Fitting a nanobody to a DUF7660 protein

One tryptophan on a helix of the target, a DUF7660 domain-containing protein from Nonomuraea, serves as a meeting point for two loops of our starting nanobody. Around it lie more aromatic rings, an aspartate and a loop bearing a methionine.

The target sequence: MNLYQQADQVVTRQDLARLIAAMAEAAESPESSNWENITLPQFLEALAAWTDGMDGYFRNQGMAEPEQPSWWLIAQMLTAATIYE

The starting nanobody: DVQLVESGGGLVQAGGSLRLSCAASGFTIRSGFMYWGRQAPGKGREWVSGILLNDGSTAYASSVKGRFTISRDNAKNTLYLQMNNLKPEDTALYYCVKPASFLYGLYYGSEDYDYWGQGTQVTVSS

Predicted starting complex, target first:
Amino acid sequence: MNLYQQADQVVTRQDLARLIAAMAEAAESPESSNWENITLPQFLEALAAWTDGMDGYFRNQGMAEPEQPSWWLIAQMLTAATIYE
Amino acid sequence: DVQLVESGGGLVQAGGSLRLSCAASGFTIRSGFMYWGRQAPGKGREWVSGILLNDGSTAYASSVKGRFTISRDNAKNTLYLQMNNLKPEDTALYYCVKPASFLYGLYYGSEDYDYWGQGTQVTVSS
Repeated sequence: MNLYQQADQVVTRQDLARLIAAMAEAAESPESSNWENITLPQFLEALAAWTDGMDGYFRNQGMAEPEQPSWWLIAQMLTAATIYE
Repeated sequence: DVQLVESGGGLVQAGGSLRLSCAASGFTIRSGFMYWGRQAPGKGREWVSGILLNDGSTAYASSVKGRFTISRDNAKNTLYLQMNNLKPEDTALYYCVKPASFLYGLYYGSEDYDYWGQGTQVTVSS
């Protein structure tokens, strides 16, 4: 199961912690993953851009932007930051 | 291994109601995004309604809002579409979809892992 599928299954804080640990391991070999944002500045820039503009993606899926954060939403933000731009 | 099987379609008069079911096997309806689409003869696919299973939030295409309700029953591992006040233009093959991930639109090759049902026919006579 890839990181994006794992993020989809995040429900609890512990699920999120396991995802982040898996992301940390994947970051050691970014060329063998499909990460586009492989440096810390690139990742943080993408995270900021996604967080600011994710309403467009929700709208394209036919969904309202969540009004409250969730462990699932944070998981989506973190994994989107690996490839968003 | 992963299967989505739709049922509950049929012939109904305008103004009538139908409830569609999408029984899932090979995975648990617990988290992630699922949706109903439809395709009328000779037309492209149309997104109808979606649900984020994590919190139950839902969305509807404008053409069905107020008439259709998406829901789920986790114990039966089944997604539903309640269709009320049906119109002839609702005639279509209705299918459920489980995208491999919510972000599949950003992820190269992710559309190859979507799970699709074969659909159930809904025909609304005037």

All structures and binding outcomes here are predictions from a model, with nothing measured in the lab. Residues are numbered sequentially along each chain, without an antibody numbering scheme.

The tryptophan is target Trp72, met by binder Leu52 and Asn54 from the CDR2 loop and Phe102 from CDR3. Each mutant is made from, and compared with, the parent sequence, meaning the best design so far.

With G32A, I51V and N54S together, predicted affinity falls. Binder Gly32 and Ile51 only graze the target in the parent, while Asn54 hydrogen-bonds to the backbone of target Val10. A shorter serine might miss that bond, but the mutant cannot be placed reliably, and no single edit can be blamed.

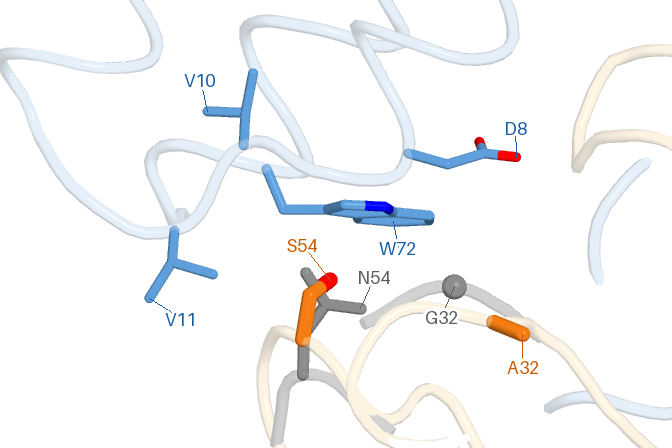
N54S and G32A near target Asp8, Val10 and Trp72, with old side chains in gray, new ones in orange and target residues in blue. The close-ups each come from a single predicted structure, whose polar contacts are dashed; a bond that most other predictions lack is treated as absent in the text.

As for L106D, the mutant is predicted to bind much like the parent sequence. This CDR3 leucine rests against target Trp50, Tyr57, Ile83 and Tyr84, whereas aspartate only brushes Tyr57. New contacts may compensate: binder Tyr108 meets target Tyr4, and binder Tyr115 hydrogen-bonds to target Gln5. The edit is not kept.

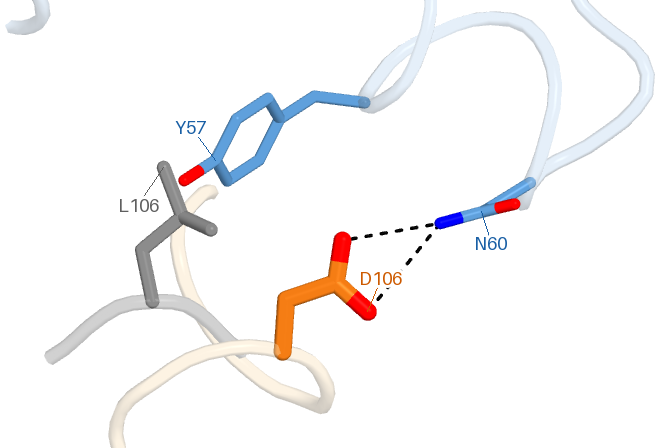
L106D near target Tyr57 and Asn60, with the old binder laid onto the new pose.

The K98A mutant is expected to show weaker binding than its parent. Binder Lys98, in CDR3, forms a salt bridge with target Asp8, which uncharged alanine cannot do. That is the likely cost, although the mutant's placement is uncertain.

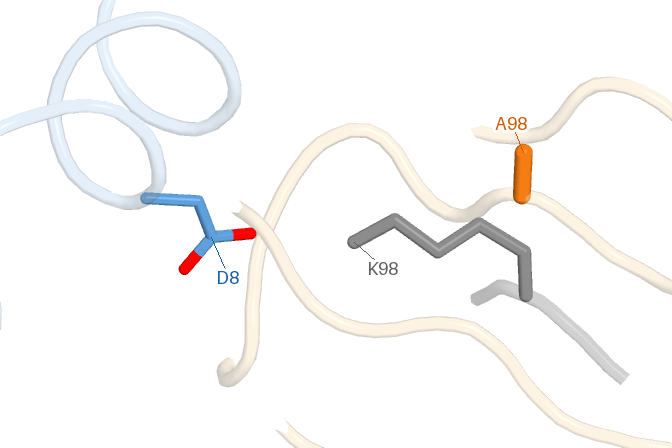
K98A beside target Asp8.

Carrying N54Y, A59T and A100P, the nanobody is modelled as binding less readily. Tyrosine adds bulk by target Trp72, threonine adds a branch against target Gly62 and Met63, and proline constrains CDR3 near target Gln5. Any of these could hurt, and no dependable structure emerges to say which.

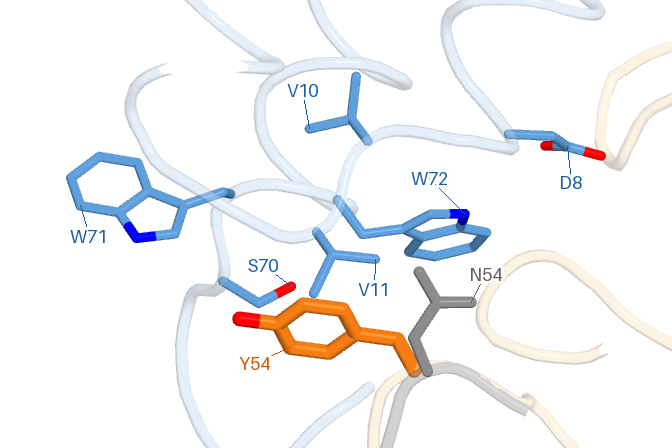
N54Y near target Val10, Trp71 and Trp72.

With N54S, A59S and G105W, computed affinity decreases. Besides altering two CDR2 contacts, this mutant puts a large ring on binder Gly105, whose backbone hydrogen-bonds to target Tyr57. Crowding is possible, but the complex is too uncertain to read.

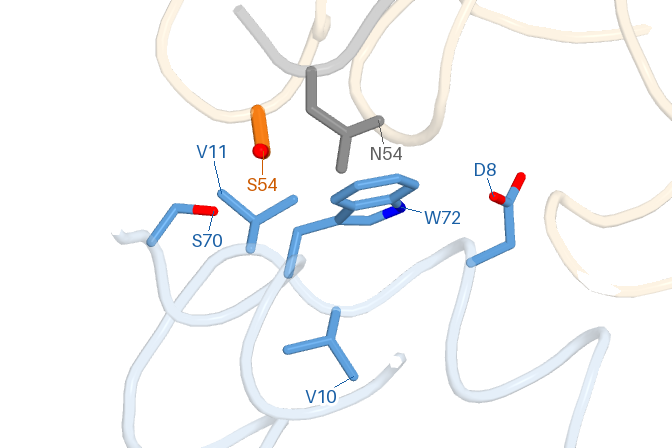
N54S near target Val10, Ser70 and Trp72.

As for S31L, S57P and L106F, the prediction is looser binding. In the parent, binder Ser31 hydrogen-bonds to the backbone of target Asp8, a bond no leucine side chain can make. Proline also restricts CDR2 near target Met63, and phenylalanine needs more room by target Trp50 and Tyr57. The model finds no convincing arrangement, so the cause stays open.

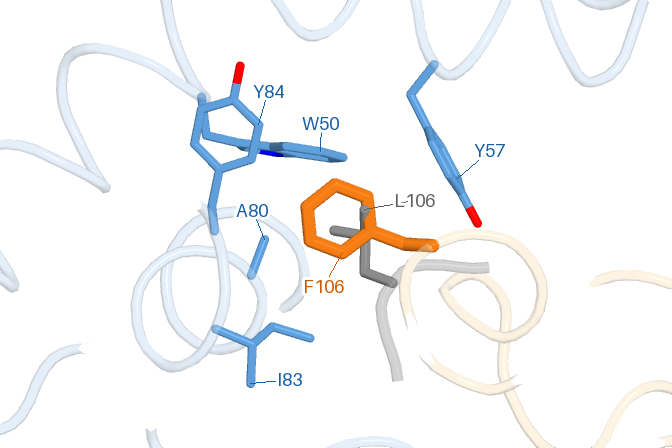
L106F among target Trp50, Tyr57, Ile83 and Tyr84.

The F33L mutant is expected to show stronger binding than its parent. Leucine in this CDR1 position keeps phenylalanine's contacts with target Gln61 and Met63, and the backbone of binder Phe102 gains a hydrogen bond to that glutamine. Some packing by binder Leu52 and Leu106 is lost, but the smaller, still greasy side chain may let the loops settle better. F33L joins the parent sequence.

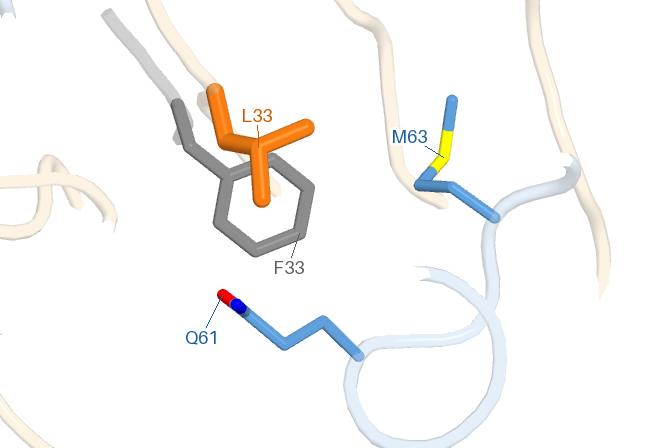
F33L beside target Gln61 and Met63.

Carrying S57D, the nanobody is modelled as binding less readily. Serine and aspartate both skim target Met63 from CDR2, with aspartate also nearing target Ala64. Farther away, the bond from binder Phe102 to target Gln61 disappears, as does the contact of binder Leu103 with target Gln76. The added charge may shift the fit, though the local contacts explain little.

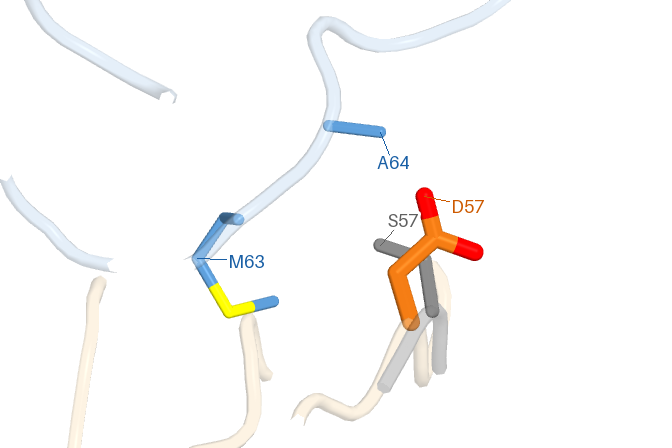
S57D beside target Met63 and Ala64.

With L106S, predicted affinity stays about level. Serine gives up leucine's packing against target Tyr57, Ile83 and Tyr84, keeping only a faint touch on Tyr57. As with aspartate, the loss costs little, suggesting that this leucine matters less than its contacts imply. The parent sequence is unchanged.

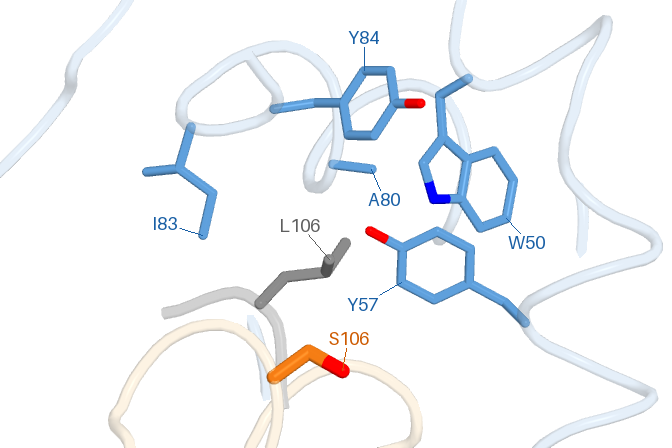
L106S near target Trp50, Tyr57, Ile83 and Tyr84.

As for S31A, L106I and D112E, the mutant is predicted to bind more loosely. Binder Ala31 trades the bond to target Asp8 for contact with target Trp72. In CDR3, isoleucine keeps only target Tyr57, and glutamate loses aspartate's hydrogen bond to target Asn2. This mutant alone cannot separate those effects.

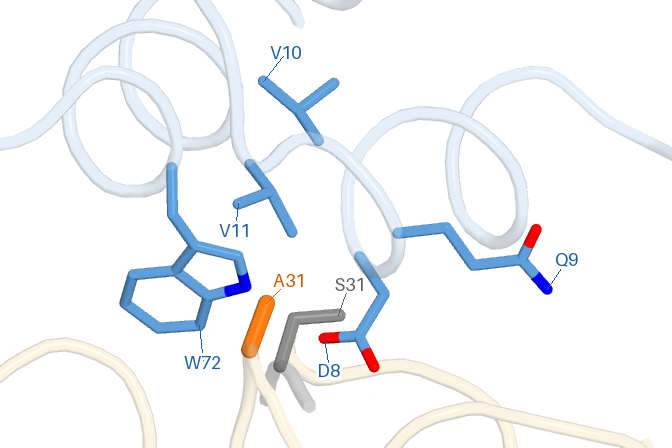
S31A, from the combined mutant, near target Asp8, Gln9 and Trp72.

The mutant with S31A alone is expected to show weaker binding than its parent. Alanine again leans on target Trp72 and loses the bond to the backbone of target Asp8, while binder Tyr107 slips off target Ile83. The serine hydroxyl in CDR1 appears to be worth more than a small nonpolar contact.

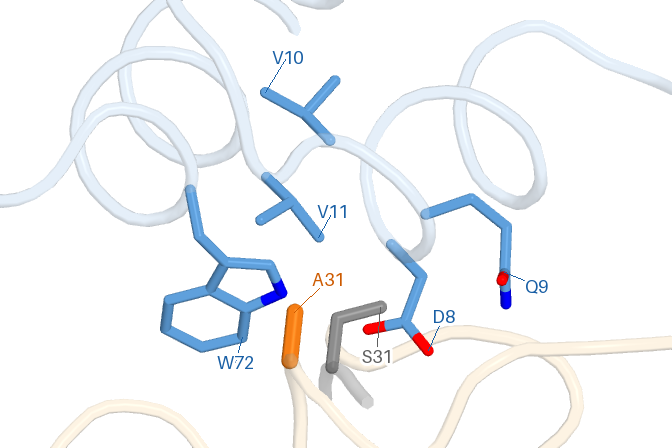
S31A alone near target Asp8, Gln9 and Trp72.

Carrying S101G, the nanobody is modelled as binding far less readily. Binder Ser101 sits against target Tyr4, which glycine hardly reaches. Next door, binder Phe102 loses its backbone hydrogen bonds to target Asp8, Tyr57 and Gln61. Glycine's flexibility probably unsettles this stretch of CDR3.

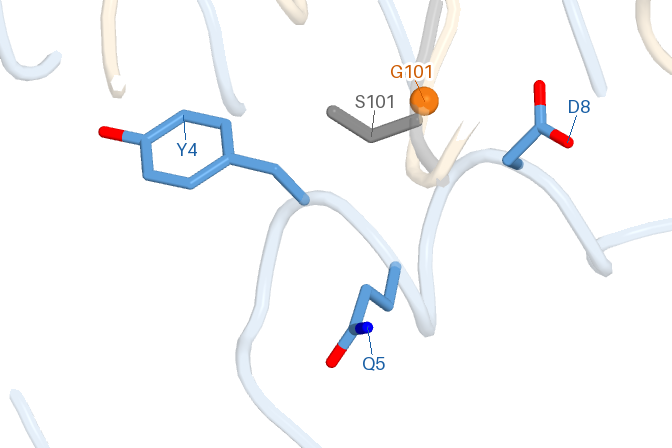
S101G near target Tyr4, Gln5 and Asp8.

With A59R, computed affinity drops. Alanine in this CDR2 position touches target Met63, and arginine reaches Gly62 as well. However, binder Phe102 loses backbone bonds to target Asp8 and Tyr57, and binder Leu103 leaves that tyrosine. The long, charged side chain may gain local contact by nudging CDR3 out of place.

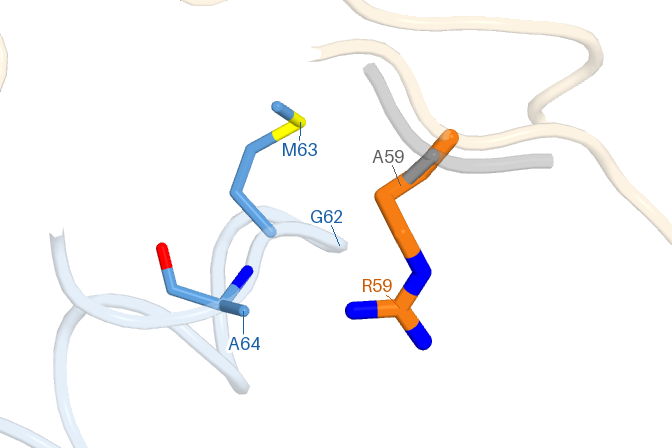
A59R beside target Gly62, Met63 and Ala64.

As for D55N, F102L and Y107I, the prediction is much looser binding. Binder Asp55 is peripheral and Tyr107 touches target Tyr4 and Ile83, but binder Phe102 nests among target Trp50, Tyr57, Phe58 and Trp72. Removing its ring from that aromatic cluster is a plausible cause, though the edits come together and the mutant has no trustworthy placement.

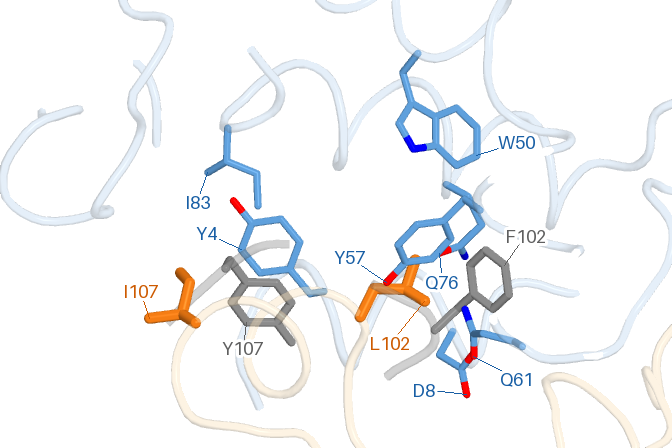
F102L and Y107I near target Tyr4, Trp50, Tyr57 and Ile83, with the mutant laid onto the parent's pose.

The mutant combining Y104L, L106S and Y107L is expected to show stronger binding than its parent. Binder Tyr104 only grazes target Tyr57, whereas its replacement settles against target Tyr4. Binder Ser106 merely brushes target Gln61, and Leu107 finds no steady partner. CDR3 seems to rearrange, but the contacts, mostly losses, do not explain the gain. L106S alone was neutral, which points to the tyrosine replacements or the combination. All three edits enter the parent sequence.

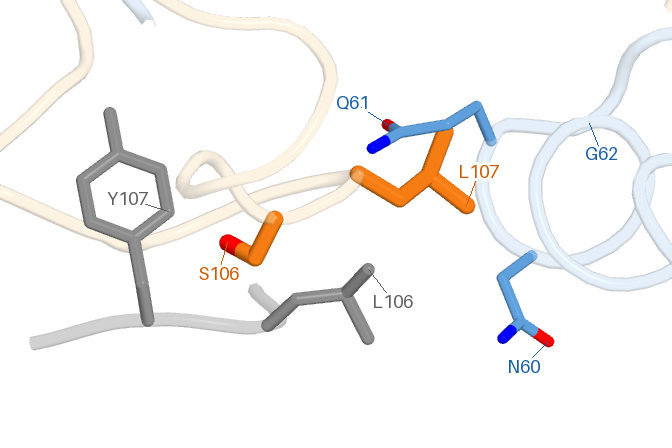
L106S and Y107L near target Asn60, Gln61 and Gly62, with the old binder laid onto the new pose.

Carrying G105L, the nanobody is modelled as binding more readily. Leucine lies against target Gln61, which glycine scarcely touches, and binder Leu107 now reaches target Ile83 and Tyr84. This added packing may outweigh the contacts given up by binder Phe102 and Leu103. The earlier tryptophan here came with other edits and a different CDR3, so it offers no clean comparison. G105L is carried forward.

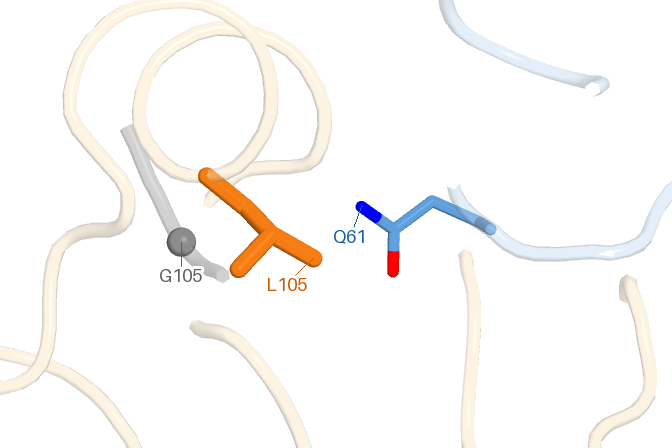
G105L beside target Gln61.

With L33H, predicted affinity falls sharply. Histidine keeps target Met63 but loses Gln61. Although CDR3 makes some new contacts, binder Leu103 comes off target Thr79 and Ile83, and binder Leu107 off target Tyr84. Since leucine also beats phenylalanine, this position seems to prefer a nonpolar side chain without a ring.

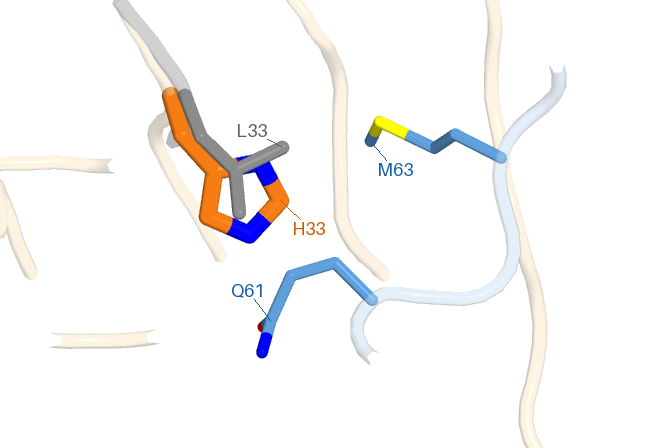
L33H beside target Gln61 and Met63.

As for T28A, the mutant is predicted to bind about as tightly as its parent. Neither side chain at this CDR1 position makes lasting contact with the target, which probably explains the indifference. Threonine stays.

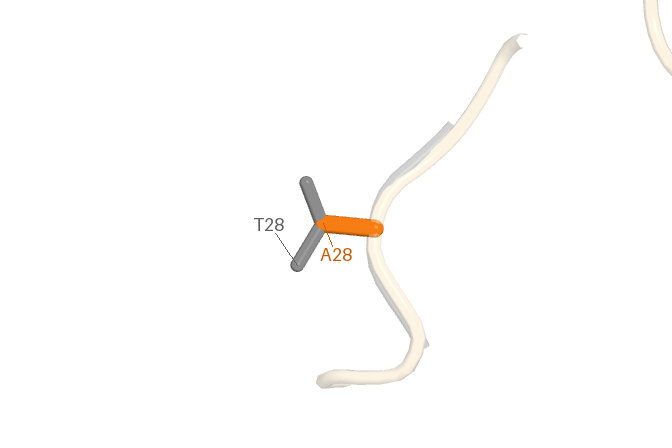
T28A, with no target residue close enough to be drawn.

The mutant combining S31G, D55E and F102V is expected to show far weaker binding than its parent. It removes the hydroxyl that bonds to target Asp8, lengthens an acid near target Pro66, and takes away the ring lying against target Tyr57, Phe58 and Trp72. The hydroxyl and ring are the natural suspects, but the model cannot settle on a complex.

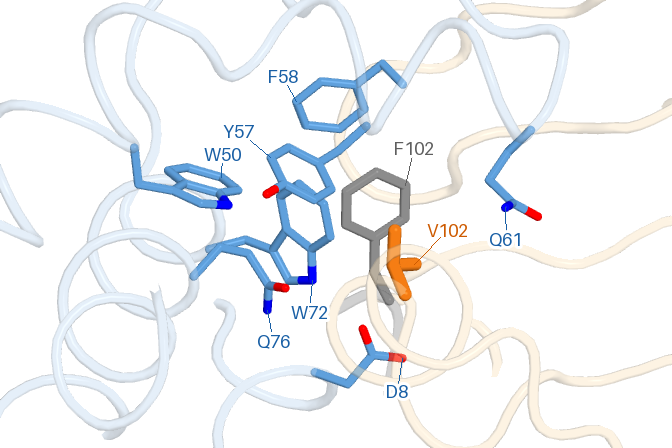
F102V among target Trp50, Tyr57, Phe58 and Trp72.

The best design overall carries F33L, Y104L, G105L, L106S and Y107L. It is predicted to bind far better than the starting nanobody, and its interface is modelled with confidence.

The final sequence: DVQLVESGGGLVQAGGSLRLSCAASGFTIRSGLMYWGRQAPGKGREWVSGILLNDGSTAYASSVKGRFTISRDNAKNTLYLQMNNLKPEDTALYYCVKPASFLLLSLYGSEDYDYWGQGTQVTVSS

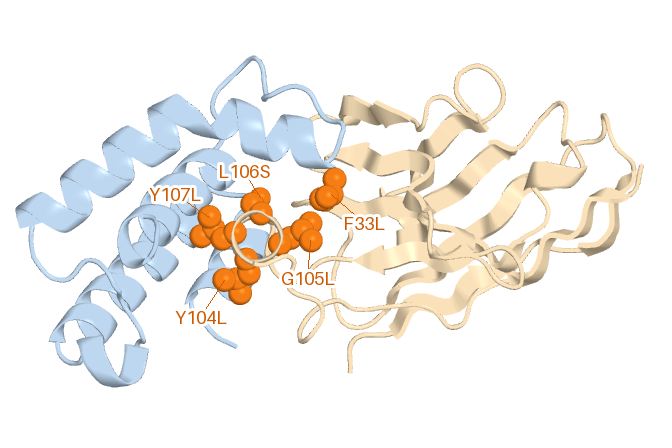
The final complex, with the target in pale blue, the binder in pale orange and side chains that differ from the start as orange spheres.

Against this target, the predictions favor a greasy CDR3 supported by polar contacts to target Asp8. That aspartate takes a salt bridge from binder Lys98 and hydrogen bonds from binder Ser31 and the Phe102 backbone. The Phe102 ring sits against target Tyr57, Phe58 and Trp72 and looks worth keeping, though it is only ever replaced alongside other edits. Binder leucines 103, 104, 105 and 107 spread over a surface that includes target Tyr4, Trp50, Gln61 and Ile83. By target Met63, the favored binder residues are leucine at 33 and a small alanine at 59, while binder positions 28 and 106 tolerate some change.

The predictions argue against stripping the polar groups from binder positions 31 and 98, and against glycine at 101, histidine at 33, aspartate at 57 or arginine at 59. They favor side chains that leave the rest of CDR3 well seated, even when another choice touches more of the target locally.